Designing a minibinder against a Legionella Dot/Icm substrate

The target is a substrate of the Legionella Dot/Icm secretion system, or possibly one domain of it: MRKRAEKPLPSKQQYTLLLETYARDAMKFLMLRQEEQYLATINQLAKACANLINYHNHPVEEVVKQLQTTMNQAYEANQQSVTERINQYKELRKSINVHTFHGKQENARLIANIDALQKYQKTPLADIILDVITDSFVKARQEHEAEIEQGEFLTSDFSPNIPPG

The starting binder has 88 residues: MKKELKKEMSKAMKEADELLEERSKMKNLDEKELREFIKEIVRFILIFNNFAAEAKDAGDDDSVKIIDKMLKALSEELQELIKILKKL

In silico complex, binder last:
Amino acid sequence: MRKRAEKPLPSKQQYTLLLETYARDAMKFLMLRQEEQYLATINQLAKACANLINYHNHPVEEVVKQLQTTMNQAYEANQQSVTERINQYKELRKSINVHTFHGKQENARLIANIDALQKYQKTPLADIILDVITDSFVKARQEHEAEIEQGEFLTSDFSPNIPPG
Amino acid sequence: MKKELKKEMSKAMKEADELLEERSKMKNLDEKELREFIKEIVRFILIFNNFAAEAKDAGDDDSVKIIDKMLKALSEELQELIKILKKL
Repeated sequence: MRKRAEKPLPSKQQYTLLLETYARDAMKFLMLRQEEQYLATINQLAKACANLINYHNHPVEEVVKQLQTTMNQAYEANQQSVTERINQYKELRKSINVHTFHGKQENARLIANIDALQKYQKTPLADIILDVITDSFVKARQEHEAEIEQGEFLTSDFSPNIPPG
Repeated sequence: MKKELKKEMSKAMKEADELLEERSKMKNLDEKELREFIKEIVRFILIFNNFAAEAKDAGDDDSVKIIDKMLKALSEELQELIKILKKL
């Protein structure tokens, strides 16, 4: 085990609380299609998972169970916000002149953003949770390199066409 | 636990055993294969967490013991796969 600065690592209890916070935020940012914030949160979640499992010898199945529980709760807590964002985009579409080139492009972008937000309302929650947990464990492999730059992102279809509001 | 749910659990147990046996025969997995195995093991852990909750609610202590044993086996393999992935 390599110690970088001889600072004590956060306790098991502290990482358990960080796990809950990061899992909640990861689910929120994913559902609202805030890719940059999602990727930053997954990096922190991966770090917390790795430390609980490898340094504190926390049982992996308990980590997964806590992530599953927290993400279920976050999914339910964020459904209204997703619906409100969709409705805001639908309202914006009503004011667009679709007979102009610019209007056609803007309408297409809003439709794509609505579809992207609706994706996680249509996807089984178990599949969403599986993907987020898997990302967290796979990203933990890259912890050594991730200490170099926060800006390293996985390229994915999580990028919305319109900046989050 | 209800009979239909125990049937589903027995099927899941067989599938998880097959996955772990398949993994034990593989050597020199590439990153794509490792990611797929990690995903499948996480899937089964989530499934068995749900079965464990149902068994506990039903007071089915025998099922809880069987599920906990499988969860430990899956968790040990997941931890091994993560360690292998870190070396790639």

All structures and binding outcomes here are computed predictions, not assay measurements.

Is a binder carrying R43A, L46F and K56R expected to keep, gain or lose binding to the target? It is likely to lose a great deal, so the starting design remains the parent sequence, on which the next round builds.

All three replacements lie in helix 2. Originally, binder L46 nestles against target V64, Q68, I129 and L130, binder R43 rests on target L130, and binder K56 sits near the target's like-charged K65. The variant cannot be placed reliably on the target. Phenylalanine may be too bulky at 46, but its effect is not isolated.

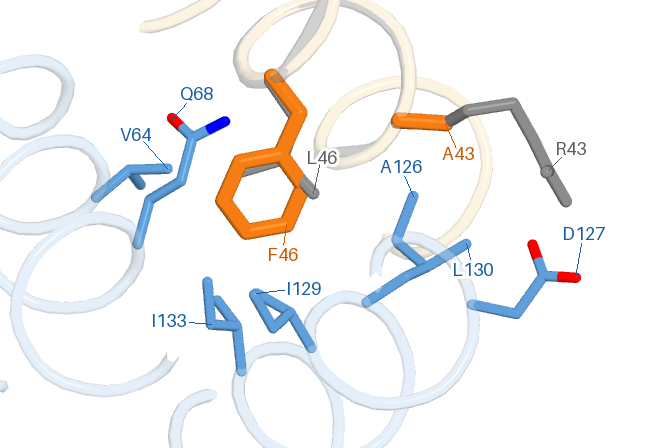
L46F and R43A, laid onto the earlier pose near target V64, Q68, I129 and L130, with old side chains gray, new ones orange and target residues blue. In every panel, a dashed line is a polar contact in that particular model; the text goes by what most predictions agree on, which may be fewer bonds.

What do K39R, K86A and Q in place of the terminal leucine, L88Q, do to the binder's affinity? They raise predicted affinity greatly, and all three enter the parent sequence.

In helix 2, binder R39 keeps the lysine's packing against target L130 and its salt bridge to target D131, and also reaches target T134. Binder A86 in helix 3 and Q88 in the terminal loop only graze target R141, where their predecessors supplied packing and a backbone hydrogen bond, respectively. Arginine's reach may help, though no single replacement can take the credit.

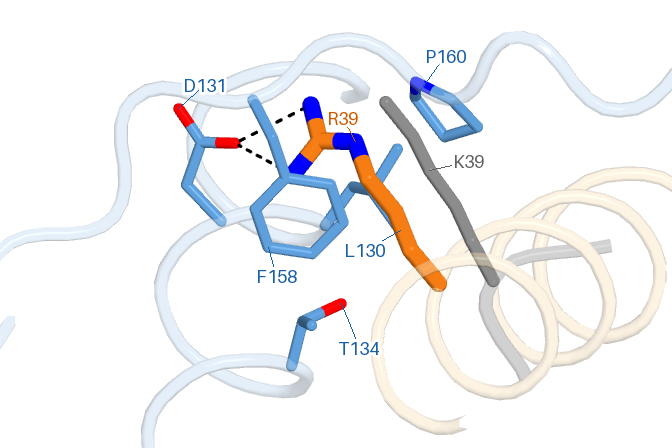
K39R beside target L130, D131 and T134.

Are E36D, I38Y and E40D worth making in the binder? Probably not; binding is predicted to fall steeply.

In helix 2, positions 36 and 40 have no lasting target contact before or after. Binder I38 brushes target F137, whereas Y38 brushes target R141. The binder shifts, and its L85 loses contact with target V138. The larger ring may disturb the fit, and aspartate's poor suitability for helices could contribute.

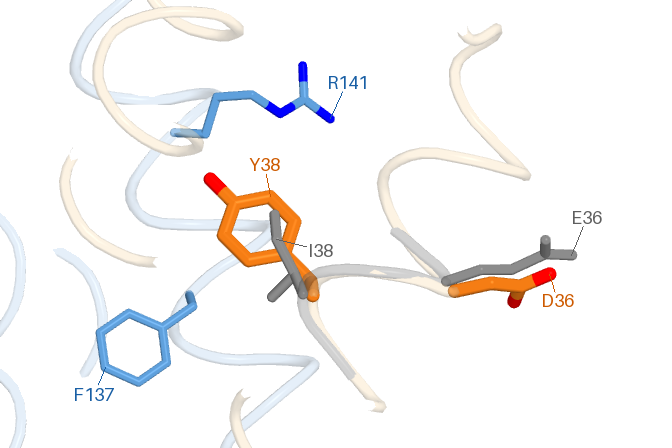
I38Y and E36D with target F137 and R141, the old binder laid onto the new pose.

Do L5N, E36D and E40K impair binding? Yes, predicted binding is badly impaired.

Neither binder position 5 in helix 1 nor 36 and 40 in helix 2 engage the target steadily in either design, so contacts do not explain the loss. A less stable binder fold is one possibility. E36D is shared with the previous round but is not tested alone.

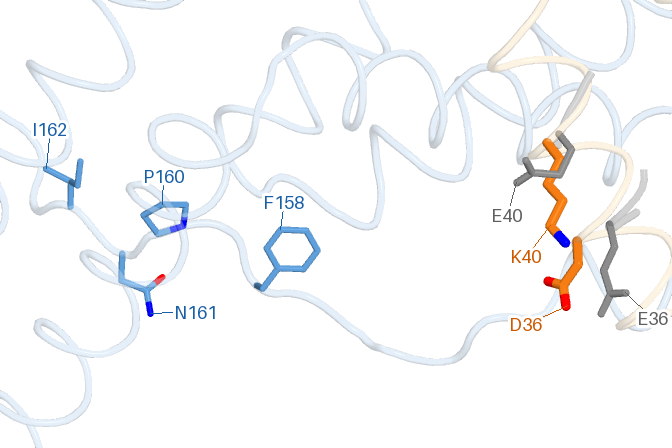
E36D and E40K, shown with target F158, P160, N161 and I162.

Does R39V enhance binding to the target? No, it sharply reduces modelled binding.

Valine still lies against target L130 and T134, but the salt bridge to target D131 disappears, as does the contact between binder L85 and target V138. The cost could come from lost charge, from shorter reach, or from placing a beta-branched residue in a helix.

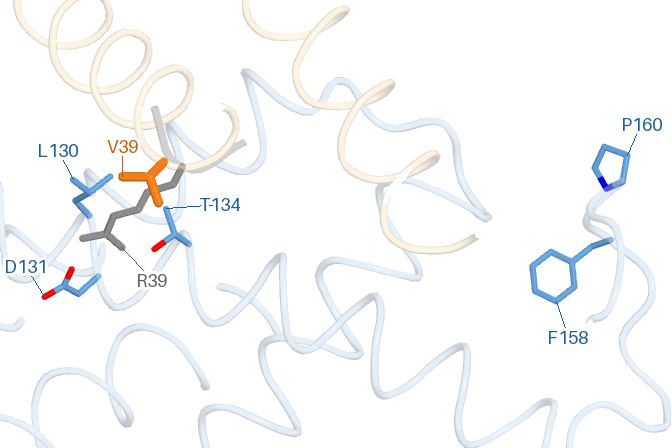
R39V next to target L130, D131 and T134.

What happens to binding when the binder carries V42I? It probably stays level, and the parent sequence keeps valine.

From helix 2, binder V42 meets a hydrophobic patch formed by target L130, I133 and F137. Isoleucine preserves those contacts and adds target T134. The patch appears to have room for another methylene group without rewarding it.

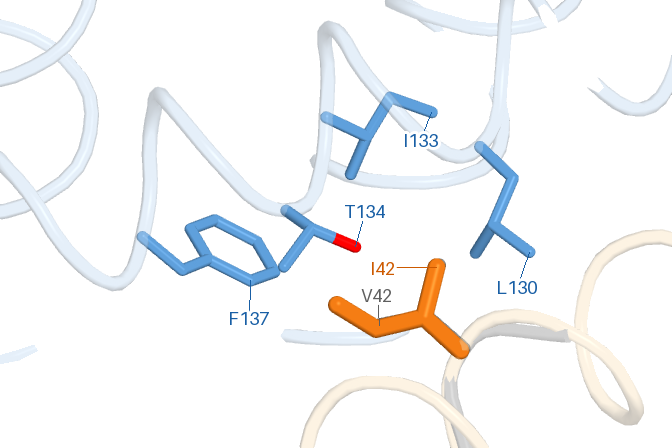
V42I among target L130, I133, T134 and F137.

Should we expect the A52E variant to keep, gain or lose binding? It is likely to lose binding.

Binder A52 in helix 2 has no regular partner on the target, while glutamate forms a salt bridge with target K65. That added contact does not account for the decline. Exposed charge pairs often barely repay the cost of shedding water, and alanine may support the helix better.

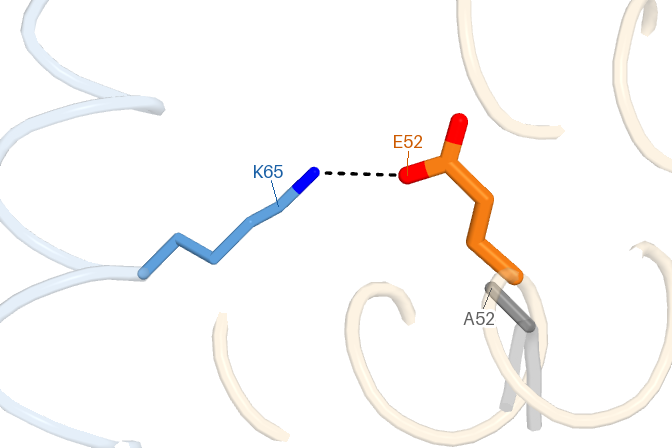
A52E and target K65.

What does Q88E do to the binder's affinity? It lowers the computed affinity.

The binder's terminal glutamine lightly touches target R141. Glutamate might seem a natural partner for that arginine, yet it makes no persistent target contact. Perhaps the chain end is too mobile to hold a salt bridge, although so small a contact change leaves the loss largely unexplained.

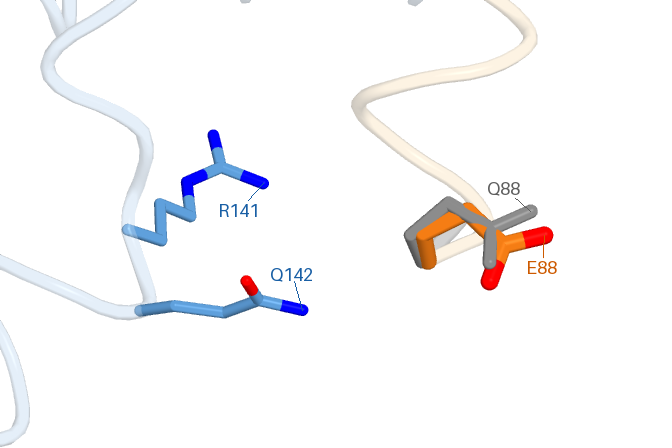
Q88E with target R141 and Q142.

Is S75G worth making? Probably, yes. A gain in binding is predicted, and G75 joins the parent sequence.

Binder S75 in helix 3 presses against target E61. Glycine only skims target V60 and E61, while binder I45 gains contact with that same glutamate. Glycine usually destabilizes helices, but removing the side chain here may let the neighboring surfaces settle closer.

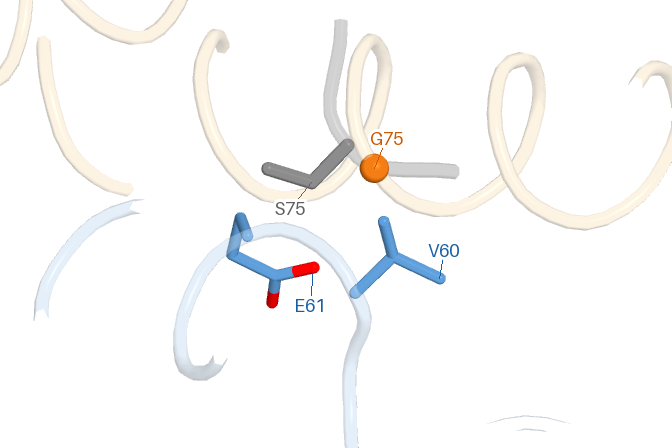
S75G opposite target V60 and E61.

Does K56Y impair binding? No, predicted binding is left intact, and the parent sequence is unchanged.

Binder K56 places a positive charge near target K65. Tyrosine removes that pairing without establishing a contact of its own. The repulsion is presumably weak, as it often is between flexible side chains in water.

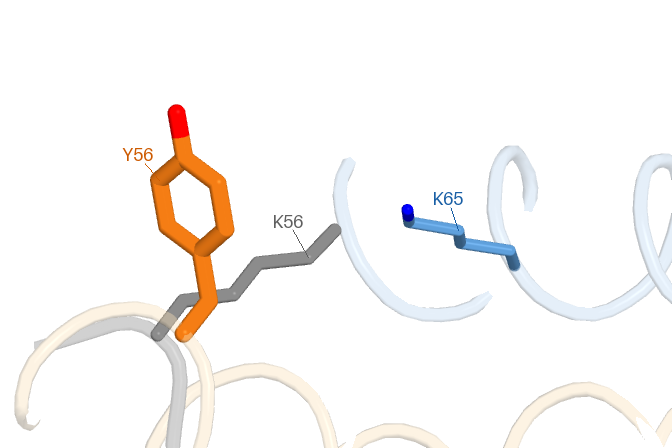
K56Y with target K65.

Does E31K enhance binding? No, modelled binding is essentially unaltered, so E31 stays.

This helix 2 replacement turns a salt bridge with target R141 into two neighboring positive charges. Tolerance of a full reversal suggests that the bridge contributes little.

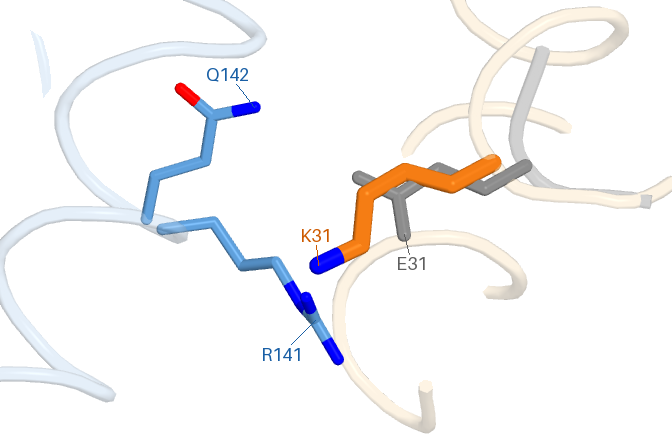
E31K near target R141 and Q142.

What happens when the binder carries R35A, L46M and N49D? Binding probably holds steady, and these helix 2 replacements are not kept.

Binder A35 only brushes target T134 and V138, whereas arginine leans on the latter. Binder M46 retains target Q68, I129 and L130 and trades target V64 for A126. Binder D49 stays against target K65. Hydrogen bonds from binder positions 46, 49 and 50 to target Q68 vanish, while binder I38 gains packing against target F137. Either those bonds matter little or the new packing compensates.

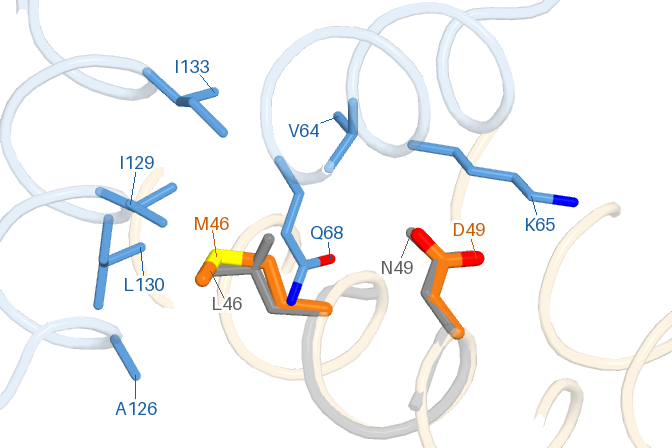
L46M and N49D with target V64, K65, Q68, A126, I129 and L130.

Is the variant with R39A, L71H and I82V expected to keep, gain or lose binding? A large loss is likely.

Binder A39 gives up the salt bridge to target D131 and scarcely reaches target L130 and T134. In helix 3, H71 meets target E61 more fully than leucine does, and V82 maintains the contact with target F137. Shortening residue 39 is a plausible cause, given R39V, but the other replacements may share the blame.

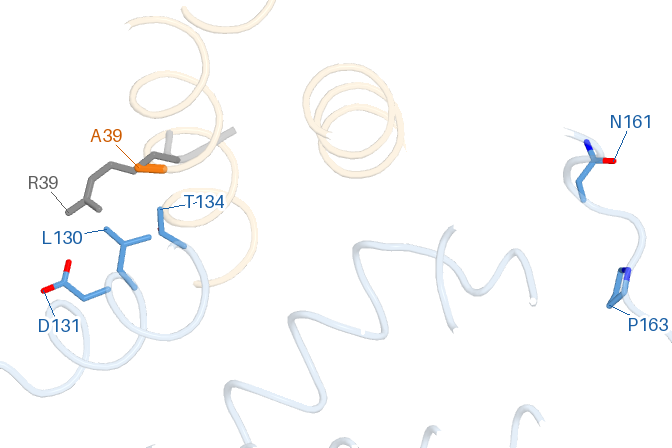
R39A facing target L130, D131 and T134.

What does V42Q do to affinity for the target? It lowers predicted affinity substantially.

Glutamine hydrogen bonds to target T134 and the backbone of target L130, and still packs against target L130 and I133, but loses target F137. The binder shifts: its R35 and R43 form salt bridges with target D135 and D127, and its I38 settles on target T134. Meanwhile, binder R35 leaves target V138, and binder L46 loses target I129 and its backbone bond to target Q68. The new polar contacts apparently cannot replace the hydrophobic fit of valine or isoleucine.

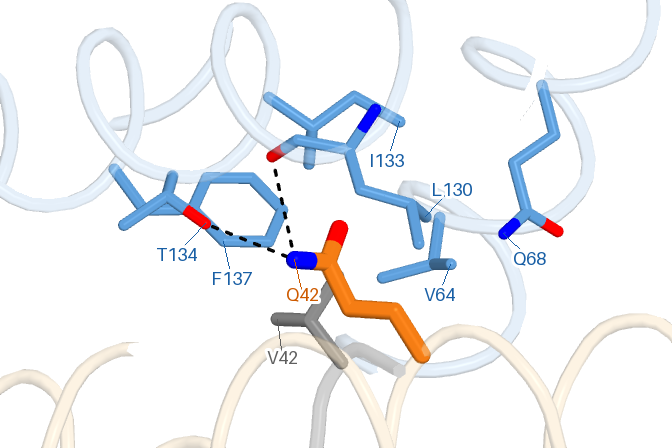
V42Q amid target L130, I133, T134 and F137.

Would R39Y be worthwhile? Not for binding; no real change is expected, and R39 stays.

Tyrosine covers target L130 and T134 without a salt bridge to target D131. Since valine also lacks that bridge and fares far worse, side chain size or compatibility with the helix seems more important here than charge.

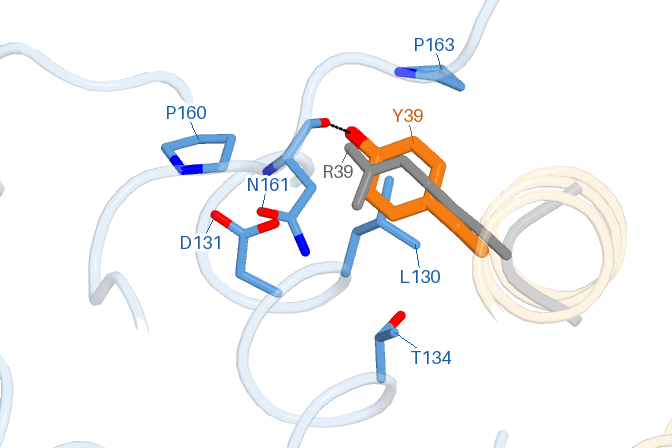
R39Y alongside target L130, D131 and T134.

Do R43N, L71F and Q88N impair binding? Yes, computed binding is severely impaired.

Binder N43 still contacts target L130, and binder F71 lies against target E61 and K65, where leucine only grazes the former. Binder N88 loses the backbone hydrogen bond that Q88 makes to target R141 in the current parent sequence. The pose shifts, bringing binder L34 onto target R141, binder R35 onto target T134, and binder E31 near the target's like-charged E145. Binder L46 loses target I129, and both it and binder N50 lose hydrogen bonds to target Q68. The ring at 71 may act as a wedge, though this round cannot single it out.

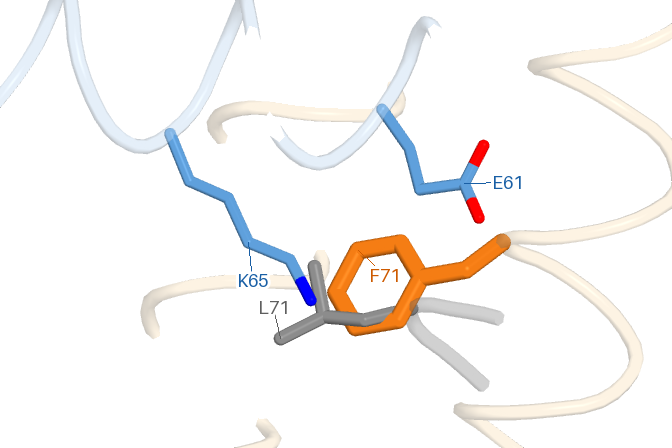
L71F beside target E61 and K65.

Do K3E, R39K and N49L enhance binding? No, predicted binding is about the same, and none is carried forward.

Binder position 3 in helix 1 has no stable target contact either way. Binder K39 reproduces arginine's contacts with target L130, D131 and T134, which cautions against crediting the earlier gain to K39R alone. Binder L49 keeps target K65 and exchanges a hydrogen bond to target Q68 for packing against target V64. Binder L46 also loses its backbone bond to that glutamine, again suggesting that these bonds are replaceable.

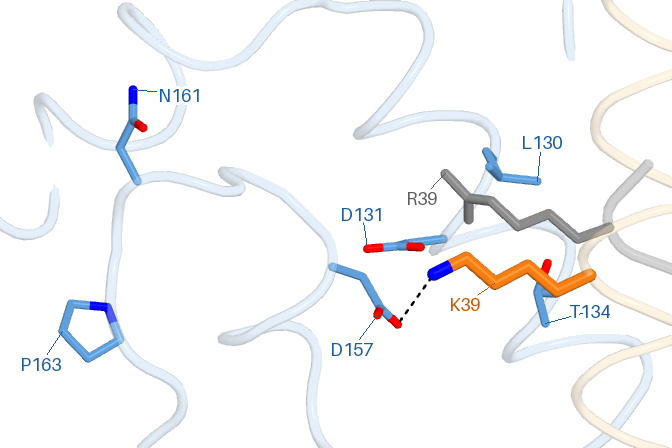
R39K with target L130, D131 and T134.

What happens to binding with I38V? It probably stays level, and I38 is retained.

Binder I38 makes glancing contact with target T134, and valine lightly touches target T134 and F137. Such a marginal position appears able to spare a carbon.

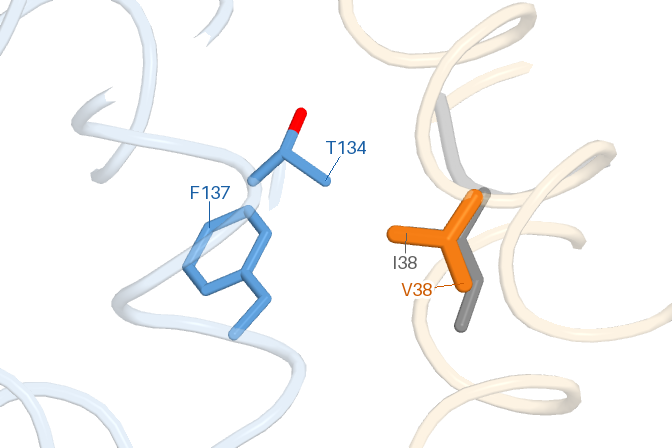
I38V near target T134 and F137.

The best design overall carries K39R, S75G, K86A and L88Q, has a confidently modelled interface, and is predicted to bind far better than the start: MKKELKKEMSKAMKEADELLEERSKMKNLDEKELREFIREIVRFILIFNNFAAEAKDAGDDDSVKIIDKMLKALGEELQELIKILAKQ

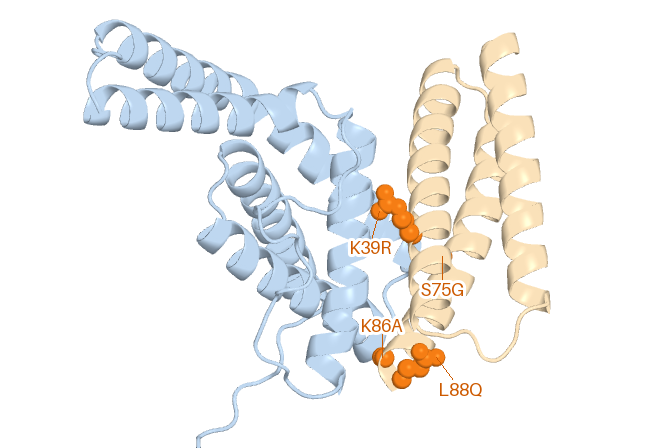
The final complex, with the target pale blue, the binder pale orange and side chains that differ from the start as orange spheres.

The predictions favor a hydrophobic interface built from binder helices 2 and 3. Binder V42, I45 and L46 together cover target V64, I129, L130, I133 and F137, while binder L78, Q79, I82 and L85 span target I53, V60, F137, V138 and R141. Position 42 suits valine or isoleucine, and 46 suits leucine, with methionine tolerated in one combination. Position 39 favors a long or large side chain over target L130 and T134, such as arginine, lysine or tyrosine. At 75, opposite target E61, glycine is preferred to serine.

Individual polar contacts appear less important, including the salt bridge from binder E31 and the hydrogen bonds to target Q68. In the binder, the predictions argue against glutamine at 42, short side chains at 39, and glutamate at 52 or 88. Less certainly, because they occur only alongside other replacements, they also disfavor aromatic rings at 38, 46 and 71 and aspartate at 36.